Interviewer: The target is L7AE, a protein of the large ribosomal subunit, from Eubacteriales. The binder is a nanobody.

Target sequence: MSENRIYSFIGLARKAGKVAAGDCAVESAIKRGKAACVILSEDASPNTEKKYLGICGAKGIPIIRFGARQRLGEILGKEMYSVIAVTDMGFASRIEEMIQDESNHDKLR

Starting nanobody: QVQLVESGGGLVQVGGSLRLSCVVSGSFFLPKSMGWYRQAPGKRREMVADITIGGSTNYAGSVKGRFTISRDNAKKTSYLQMNNVKPEDTGVYYCRLTSLNSYWGQGTQVTVSS

Predicted structure:
């Protein structure tokens, strides 16, 4: 399934030290100018959405929706994560491509 | 796959108005910028208008004062309001989304007739 491939690649990015996971770590990465993009889980609360829309809008950081809090937690070593930041442009660009390349074509492969 | 769906194209009389919309499907919540390009027959595709995540706009000189770009981040939509249209505005209008990668719509035809 294409979602599992995306989760696995996010896990690879984490092992490479290129993921900040959770509210505190993501805010810190944004403040330090390290966040290439923010990934917001599909089941993030409206308050979380509003917060990161504001922060990322002010800083010019794109936000992509992907995944479930529990699955992100499993891959990244905690129970749940609603928000992560990818701190490397190469990993971020590839993750965006993989998420956005979910199509009938990908599903048939 | 990202889909950028343009709508609102068609036939419009010189001096008239037309509003184009582009809806982004897929997993984008806050794309970095959204824009509109156009291509007349036999010409290169050219930028018409662009709007950043923070709302800053940029326009081609040929459309300044006549066209207005806007975006609704909640609806993942950009709009191009085309006022006082001229024959030279005829062409295929393409929505573009720029994030970490670039994405293009299939285009919508705008034809300005007298």
């Amino acid at each position: 399934m294409s979602e599992n491939r995306i989760y696995s690649f996010i896990g690879l990015a984490r092992k490479a030290g290129k993921v900040a996971a959770g509210d505190c770590a993501v805010e810190s990465a944004i403040k330090r100018g390290k966040a290439a993009c923010v990934i917001l889980s599909e089941d993030a609360s409206p308050n979380t959405e509003k917060k990161y829309l504001g922060i990322c809008g002010a800083k010019g950081i794109p936000i992509i929706r992907f995944g479930a809090r529990q699955r992100l937690g499993e891959i990244l070593g905690k129970e749940m994560y609603s928000v992560i930041a990818v701190t490397d442009m190469g990993f971020a660009s590839r993750i965006e491509e993989m998420i956005q390349d979910e199509s009938n074509h990908d599903k048939l492969r | 796959q990202v889909q950028l769906v343009e709508s609102g194209g068609g036939l419009v009389q010189v001096g008239g108005s037309l509003r184009l919309s582009c809806v982004v499907s897929g997993s984008f919540f806050l794309p970095k910028s959204m824009g509109w390009y156009r291509q007349a027959p036999g010409k290169r595709r050219e930028m018409v208008a662009d709007i950043t995540i923070g709302g800053s706009t940029n326009y081609a000189g040929s459309v300044k004062g006549r066209f207005t770009i806007s975006r609704d981040n909640a609806k993942k939509t950009s709009y191009l309001q085309m006022n006082n249209v001229k024959p030279e505005d005829t062409g295929v209008y393409y929505c573009r989304l720029t994030s970490l990668n670039s994405y293009w719509g299939q285009g919508t035809q705008v034809t300005v007739s007298s």

What is the site like?

Designer: With each chain numbered sequentially, it includes target strand residues C37 and I63 to R65, a helix bearing L53 and G57, a loop from G60 to P62, and a helix bearing A92, S93, E96 and Q100. All structures and outcomes here are computed predictions, not measurements. Each edit is made to the best nanobody so far, the baseline.

Interviewer: The first trial is N101→L in CDR3, where the asparagine hydrogen-bonds to target S93 and E96. What happens?

Designer: It scores about level with the baseline, so asparagine stays. Leucine keeps the backbone hydrogen bond to E96 and rests against target E96 and E97. That packing may offset the lost side-chain bonds.

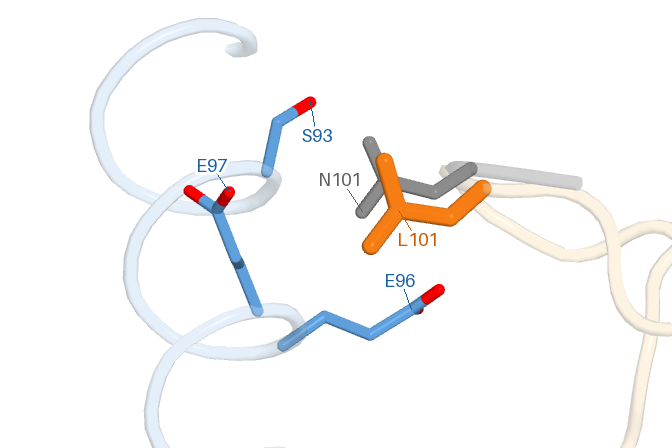
N101→L beside target S93, E96 and E97, with the old side chain gray, the new one orange and target residues blue. Each close-up shows one of several predicted models, with close polar atoms joined by dashes; the text counts only contacts that most of the models share.

Interviewer: Binder S99, also in CDR3, hydrogen-bonds to target E96. What about S99→R?

Designer: That scores far below the baseline, and no reliable pose emerges. Arginine might seem a natural partner for glutamate, but it is probably too long for the space serine occupies.

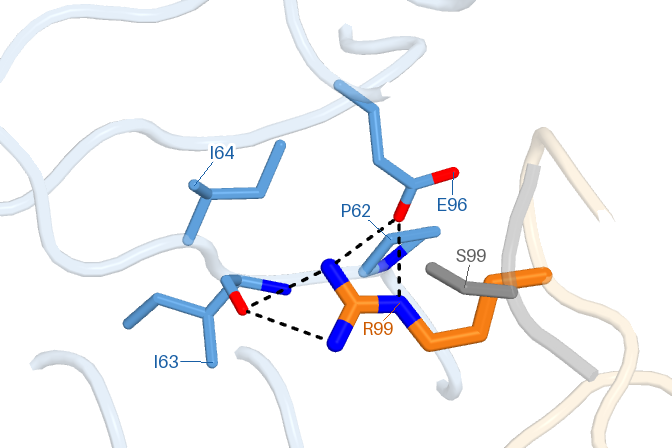
S99→R with target P62, I63, I64 and E96.

Interviewer: In CDR1, the backbone of S27 hydrogen-bonds to target R65 and Q100. How does S27→Y fare?

Designer: Below the baseline. Tyrosine meets target I99, but both backbone bonds go, as does a bond from binder N101 to target S93. Accommodating this ring may pull the loop out of position.

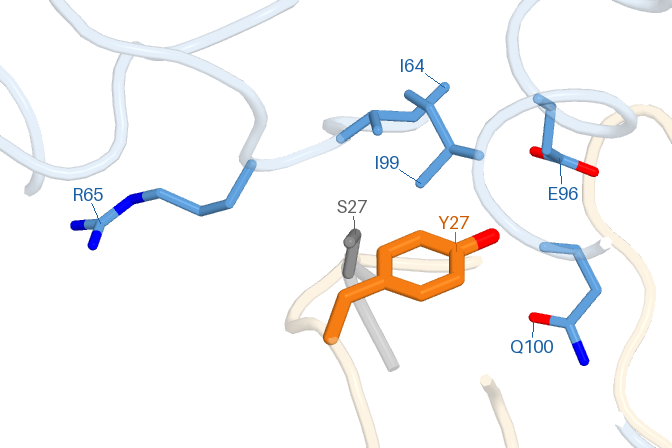
S27→Y near target R65, I99 and Q100.

Interviewer: L30 in CDR1 touches target L53, C56 and I63, and pairs backbone to backbone with I63. And L30→S?

Designer: It scores about the same and is not kept. Serine contacts only I63 but preserves the backbone bond, which suggests that the main chain does much of the work here.

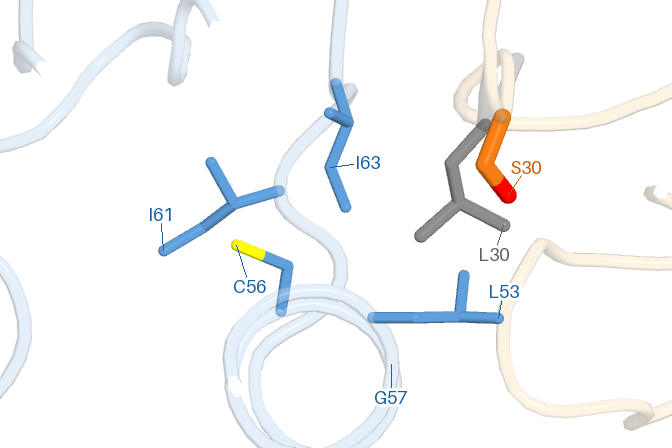
L30→S with target L53, C56 and I63.

Interviewer: I53 in CDR2 lies against target G57 and G60. What does I53→R do?

Designer: The design scores below the baseline. Arginine touches G60 and hydrogen-bonds to its backbone, but leaves G57, and binder L30 loses its backbone bond to target I63. The new bond apparently does not repay those losses.

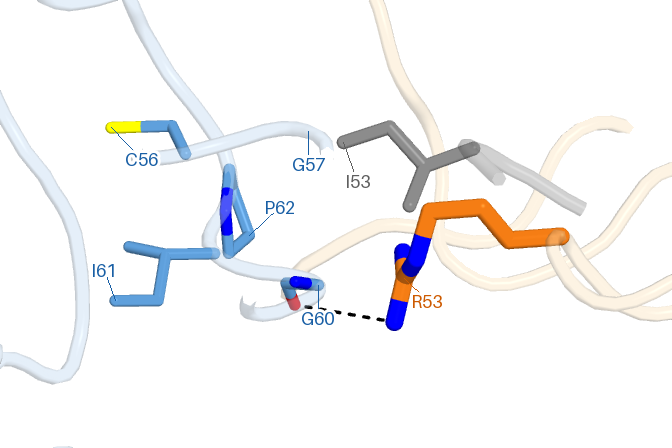
I53→R near target G57, G60 and P62.

Interviewer: Binder L100 in CDR3 sits among target C37, P62, M89, A92, S93 and E96, its backbone bonded to E96. What about L100→E?

Designer: It scores far below the baseline, and the nanobody cannot be placed with confidence. Burying a charge in a largely nonpolar pocket, beside acidic E96, is probably costly.

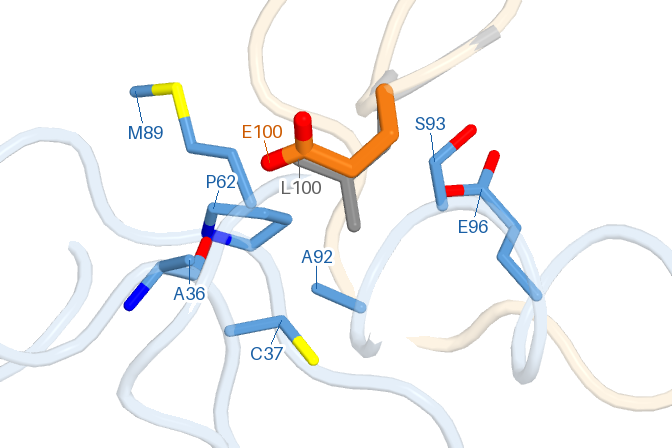
L100→E among target C37, P62, M89, A92, S93 and E96.

Interviewer: Y103 in CDR3 hydrogen-bonds to target E96 and leans on E96 and Q100. How does Y103→V compare?

Designer: Valine scores below tyrosine. It only grazes Q100, while binder V2 loses its packing there and binder L100 loses target C37 and P62. The tyrosine's reach and hydroxyl seem to support neighboring contacts too.

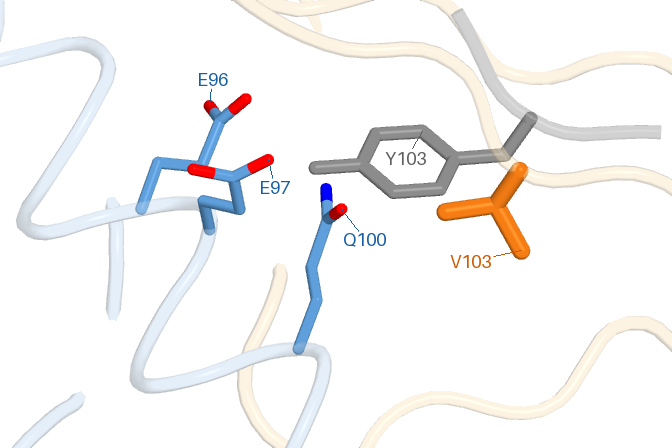
Y103→V beside target E96, E97 and Q100.

Interviewer: F29 in CDR1 contacts target L40, L53, I63 and R65, and shares a backbone bond with I63. What comes of F29→D?

Designer: It falls far below the baseline, with no trustworthy pose. Aspartate is short and charged, so it is likely a poor replacement for a ring among mostly hydrophobic neighbors.

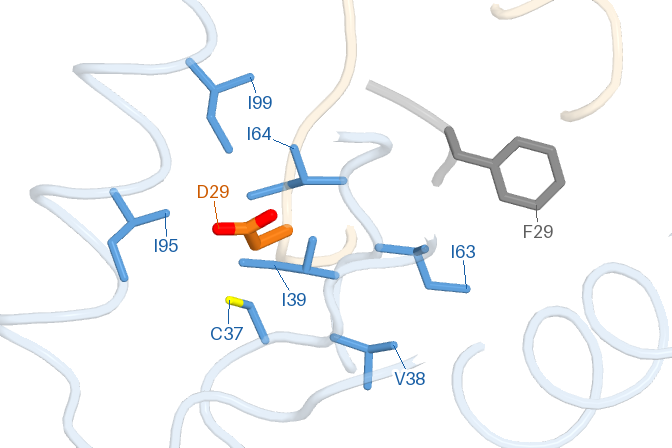
F29→D laid onto the earlier design's pose, with target C37, I39, I63, I64 and I99.

Interviewer: And F29→L, replacing that same ring?

Designer: This scores above the baseline and is carried forward. Leucine keeps target L53, I63, R65 and the backbone bond, trading L40 for E49. Elsewhere, binder Q1 gains target N104, while binder L30 and L100 lose target L53 and P62, respectively. A smaller hydrophobic residue may fit more easily, though the contacts alone do not explain the gain.

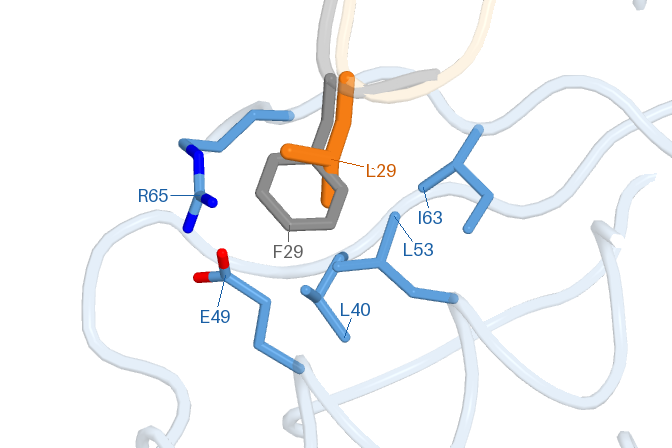
F29→L with target L40, E49, L53, I63 and R65.

Interviewer: Binder L100 now touches target C37, M89, A92, S93 and E96. What does L100→V do?

Designer: It scores above the baseline, so valine joins L29 in the design. It gives up M89 but keeps the other contacts and the backbone bond to E96. Binder L30 regains target L53 and binder N101 settles against target S93, although binder Y103 leaves target Q100. The shorter side chain may let the loop seat better.

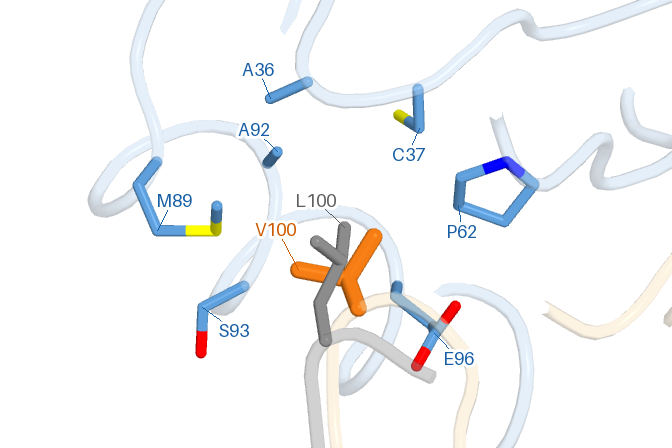
L100→V among target C37, M89, A92, S93 and E96.

Interviewer: Binder L30 again touches target L53, C56 and I63, with its backbone bond to I63. What about L30→P?

Designer: Proline scores far below the baseline and yields no dependable pose. It lacks a backbone amide hydrogen and restricts the loop's shape, either of which could disrupt the pairing that serine preserves.

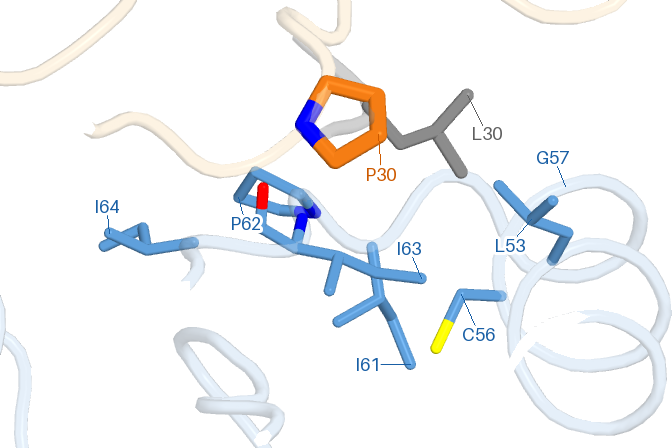
L30→P laid onto the earlier design's pose, with target L53, C56 and I63.

Interviewer: Binder S27 now rests on target R65, besides its backbone bonds to R65 and Q100. How does S27→H fare?

Designer: About even with the baseline, so serine remains. Histidine keeps both bonds, touches target I99 and Q100, and hydrogen-bonds to target N104, while binder F28 loses target E96. Alongside the tyrosine trial, this suggests that in this pose the backbone bonds matter more than added side-chain contacts.

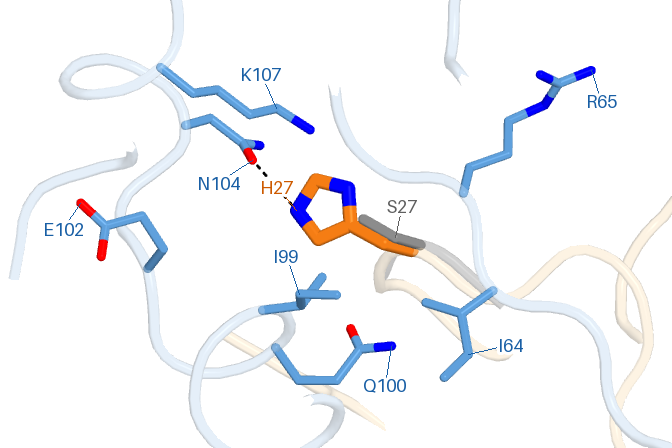
S27→H near target R65, I99, Q100 and N104.

Interviewer: Binder N101 lies against target S93 and hydrogen-bonds to S93 and E96. What happens with N101→K?

Designer: It scores below the baseline. Lysine retains the S93 packing and the backbone bond to E96, but loses the side-chain bonds and forms no salt bridge. Unlike leucine earlier, it picks up no new packing, which may explain the difference.

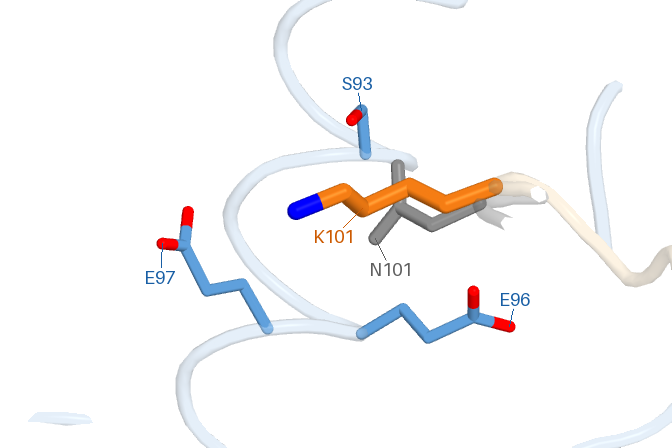
N101→K beside target S93, E96 and E97.

Interviewer: F28 in CDR1 covers target E96 and Q100. And F28→T?

Designer: Threonine scores below the baseline. It only brushes target I63 and Q100, and nearby hydrogen bonds rearrange. It is probably too small to replace the ring's broad contact with the helix.

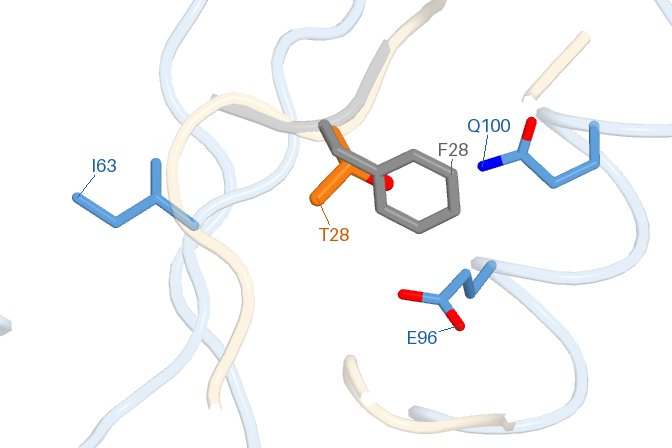
F28→T with target I63, E96 and Q100.

Interviewer: Binder S99 still hydrogen-bonds to target E96. What about S99→E?

Designer: The result is far below the baseline, with the pose left uncertain. Repulsion from E96 may contribute, but since arginine also fares badly, size is the simpler shared explanation.

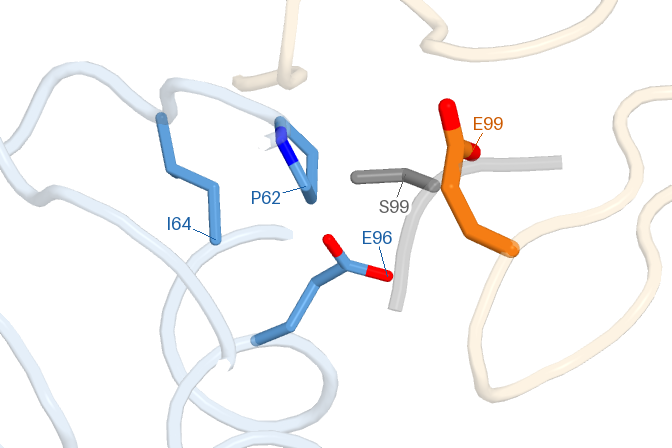
S99→E laid onto the earlier design's pose, with target P62, I64 and E96.

Interviewer: G54 in CDR2 just skims target G57. What does G54→N do?

Designer: It scores level with the baseline and is not adopted. Asparagine hardly reaches G57 either, so the position appears peripheral.

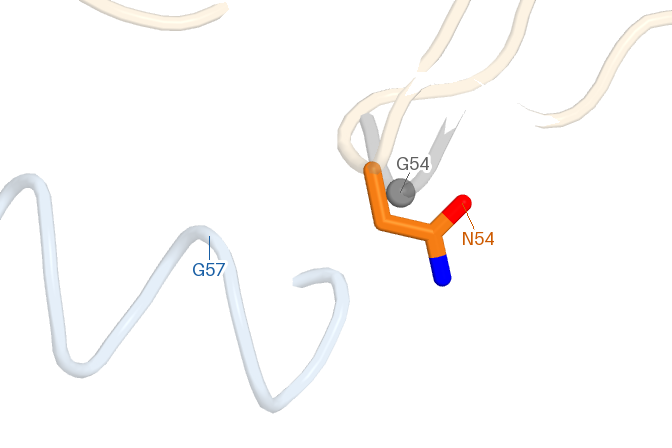
G54→N beside target G57.

Interviewer: How about L30→I, where the binder's leucine touches target L53, C56 and I63 and pairs with the I63 backbone?

Designer: It scores above the baseline and is kept. Isoleucine holds L53, I63 and the backbone bond but drops C56, and the pose shifts. Binder F28 takes over from S27 in pairing with the backbone of target R65, and also reaches target I99. Binder V2 swaps packing for a backbone bond to target Q100. Branching near the backbone may favor this arrangement, so the gain could be spread across the loop.

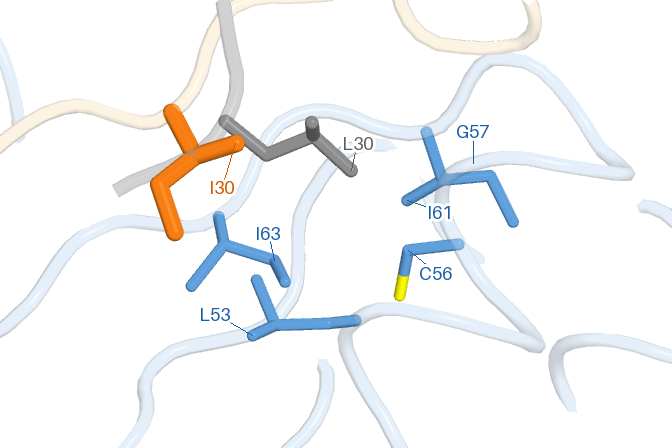
L30→I with target L53, C56 and I63.

Interviewer: Binder V100 contacts target C37, A92, S93 and E96, with a backbone bond to E96. What does the reversal V100→L do?

Designer: It scores far below the baseline. Leucine adds target P62 and M89, but the backbone bond disappears and binder N101 loses its packing against target S93 and E96. Leucine makes that bond in the starting design, so the shifted pose seems less tolerant of its bulk.

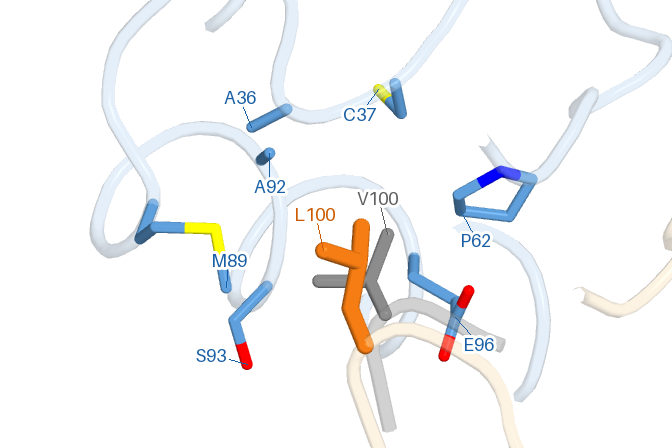
V100→L among target C37, P62, M89, A92, S93 and E96.

Interviewer: And V100→S, from the same valine in the same pocket?

Designer: Serine scores far below valine. It keeps target A92, S93 and E96 and adds a hydrogen bond to E96, but loses C37. Binder K32 also leaves target G60, and binder N101 stops packing against E96. An extra polar bond apparently cannot replace nonpolar filling of the pocket.

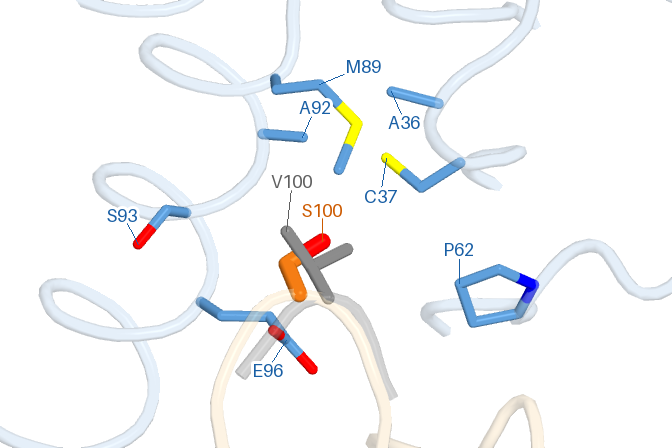
V100→S among target C37, A92, S93 and E96.

Interviewer: Which design is best overall?

Designer: The one carrying F29→L/L30→I/L100→V. It scores far above the start, and its interface is predicted with confidence.

Final sequence: QVQLVESGGGLVQVGGSLRLSCVVSGSFLIPKSMGWYRQAPGKRREMVADITIGGSTNYAGSVKGRFTISRDNAKKTSYLQMNNVKPEDTGVYYCRLTSVNSYWGQGTQVTVSS

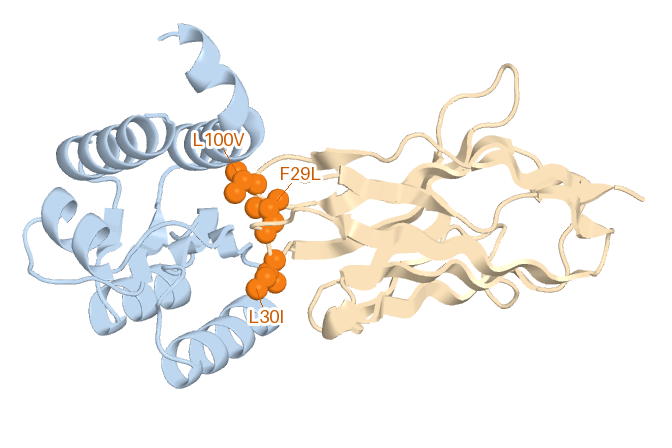
The whole final complex, with the target pale blue, the binder pale orange and the side chains that differ from the start as orange spheres.

Interviewer: So what does this target want from a binder?

Designer: The predictions favor a CDR1 that pairs its backbone with the target strand and presents hydrophobic side chains. In the final pose, binder F28 pairs with target R65 and its large ring covers I64, E96, I99 and Q100. Binder L29 now lies against target I64 and E96, and binder I30 pairs with target I63 while touching L53. In CDR2, isoleucine at 53 is preferred to arginine against target G57.

In CDR3, they favor hydrogen bonds gathered around target E96, coming from a small serine at binder position 99, the backbones at 100 and 101, and a tyrosine at 103. Position 100 does best with compact, nonpolar valine beside target C37 and A92. Asparagine at 101 also bonds to target S93, though leucine does about as well in the starting design.

They disfavor long charged residues at binder position 99, acidic ones at 29 or 100, proline at 30, tyrosine at 27, lysine at 101, and small replacements for the rings at 28 and 103. In the final pose, they also disfavor both bulkier leucine and polar serine at 100. Added contacts seem to be worth little when they cost a backbone bond or a snug hydrophobic fit.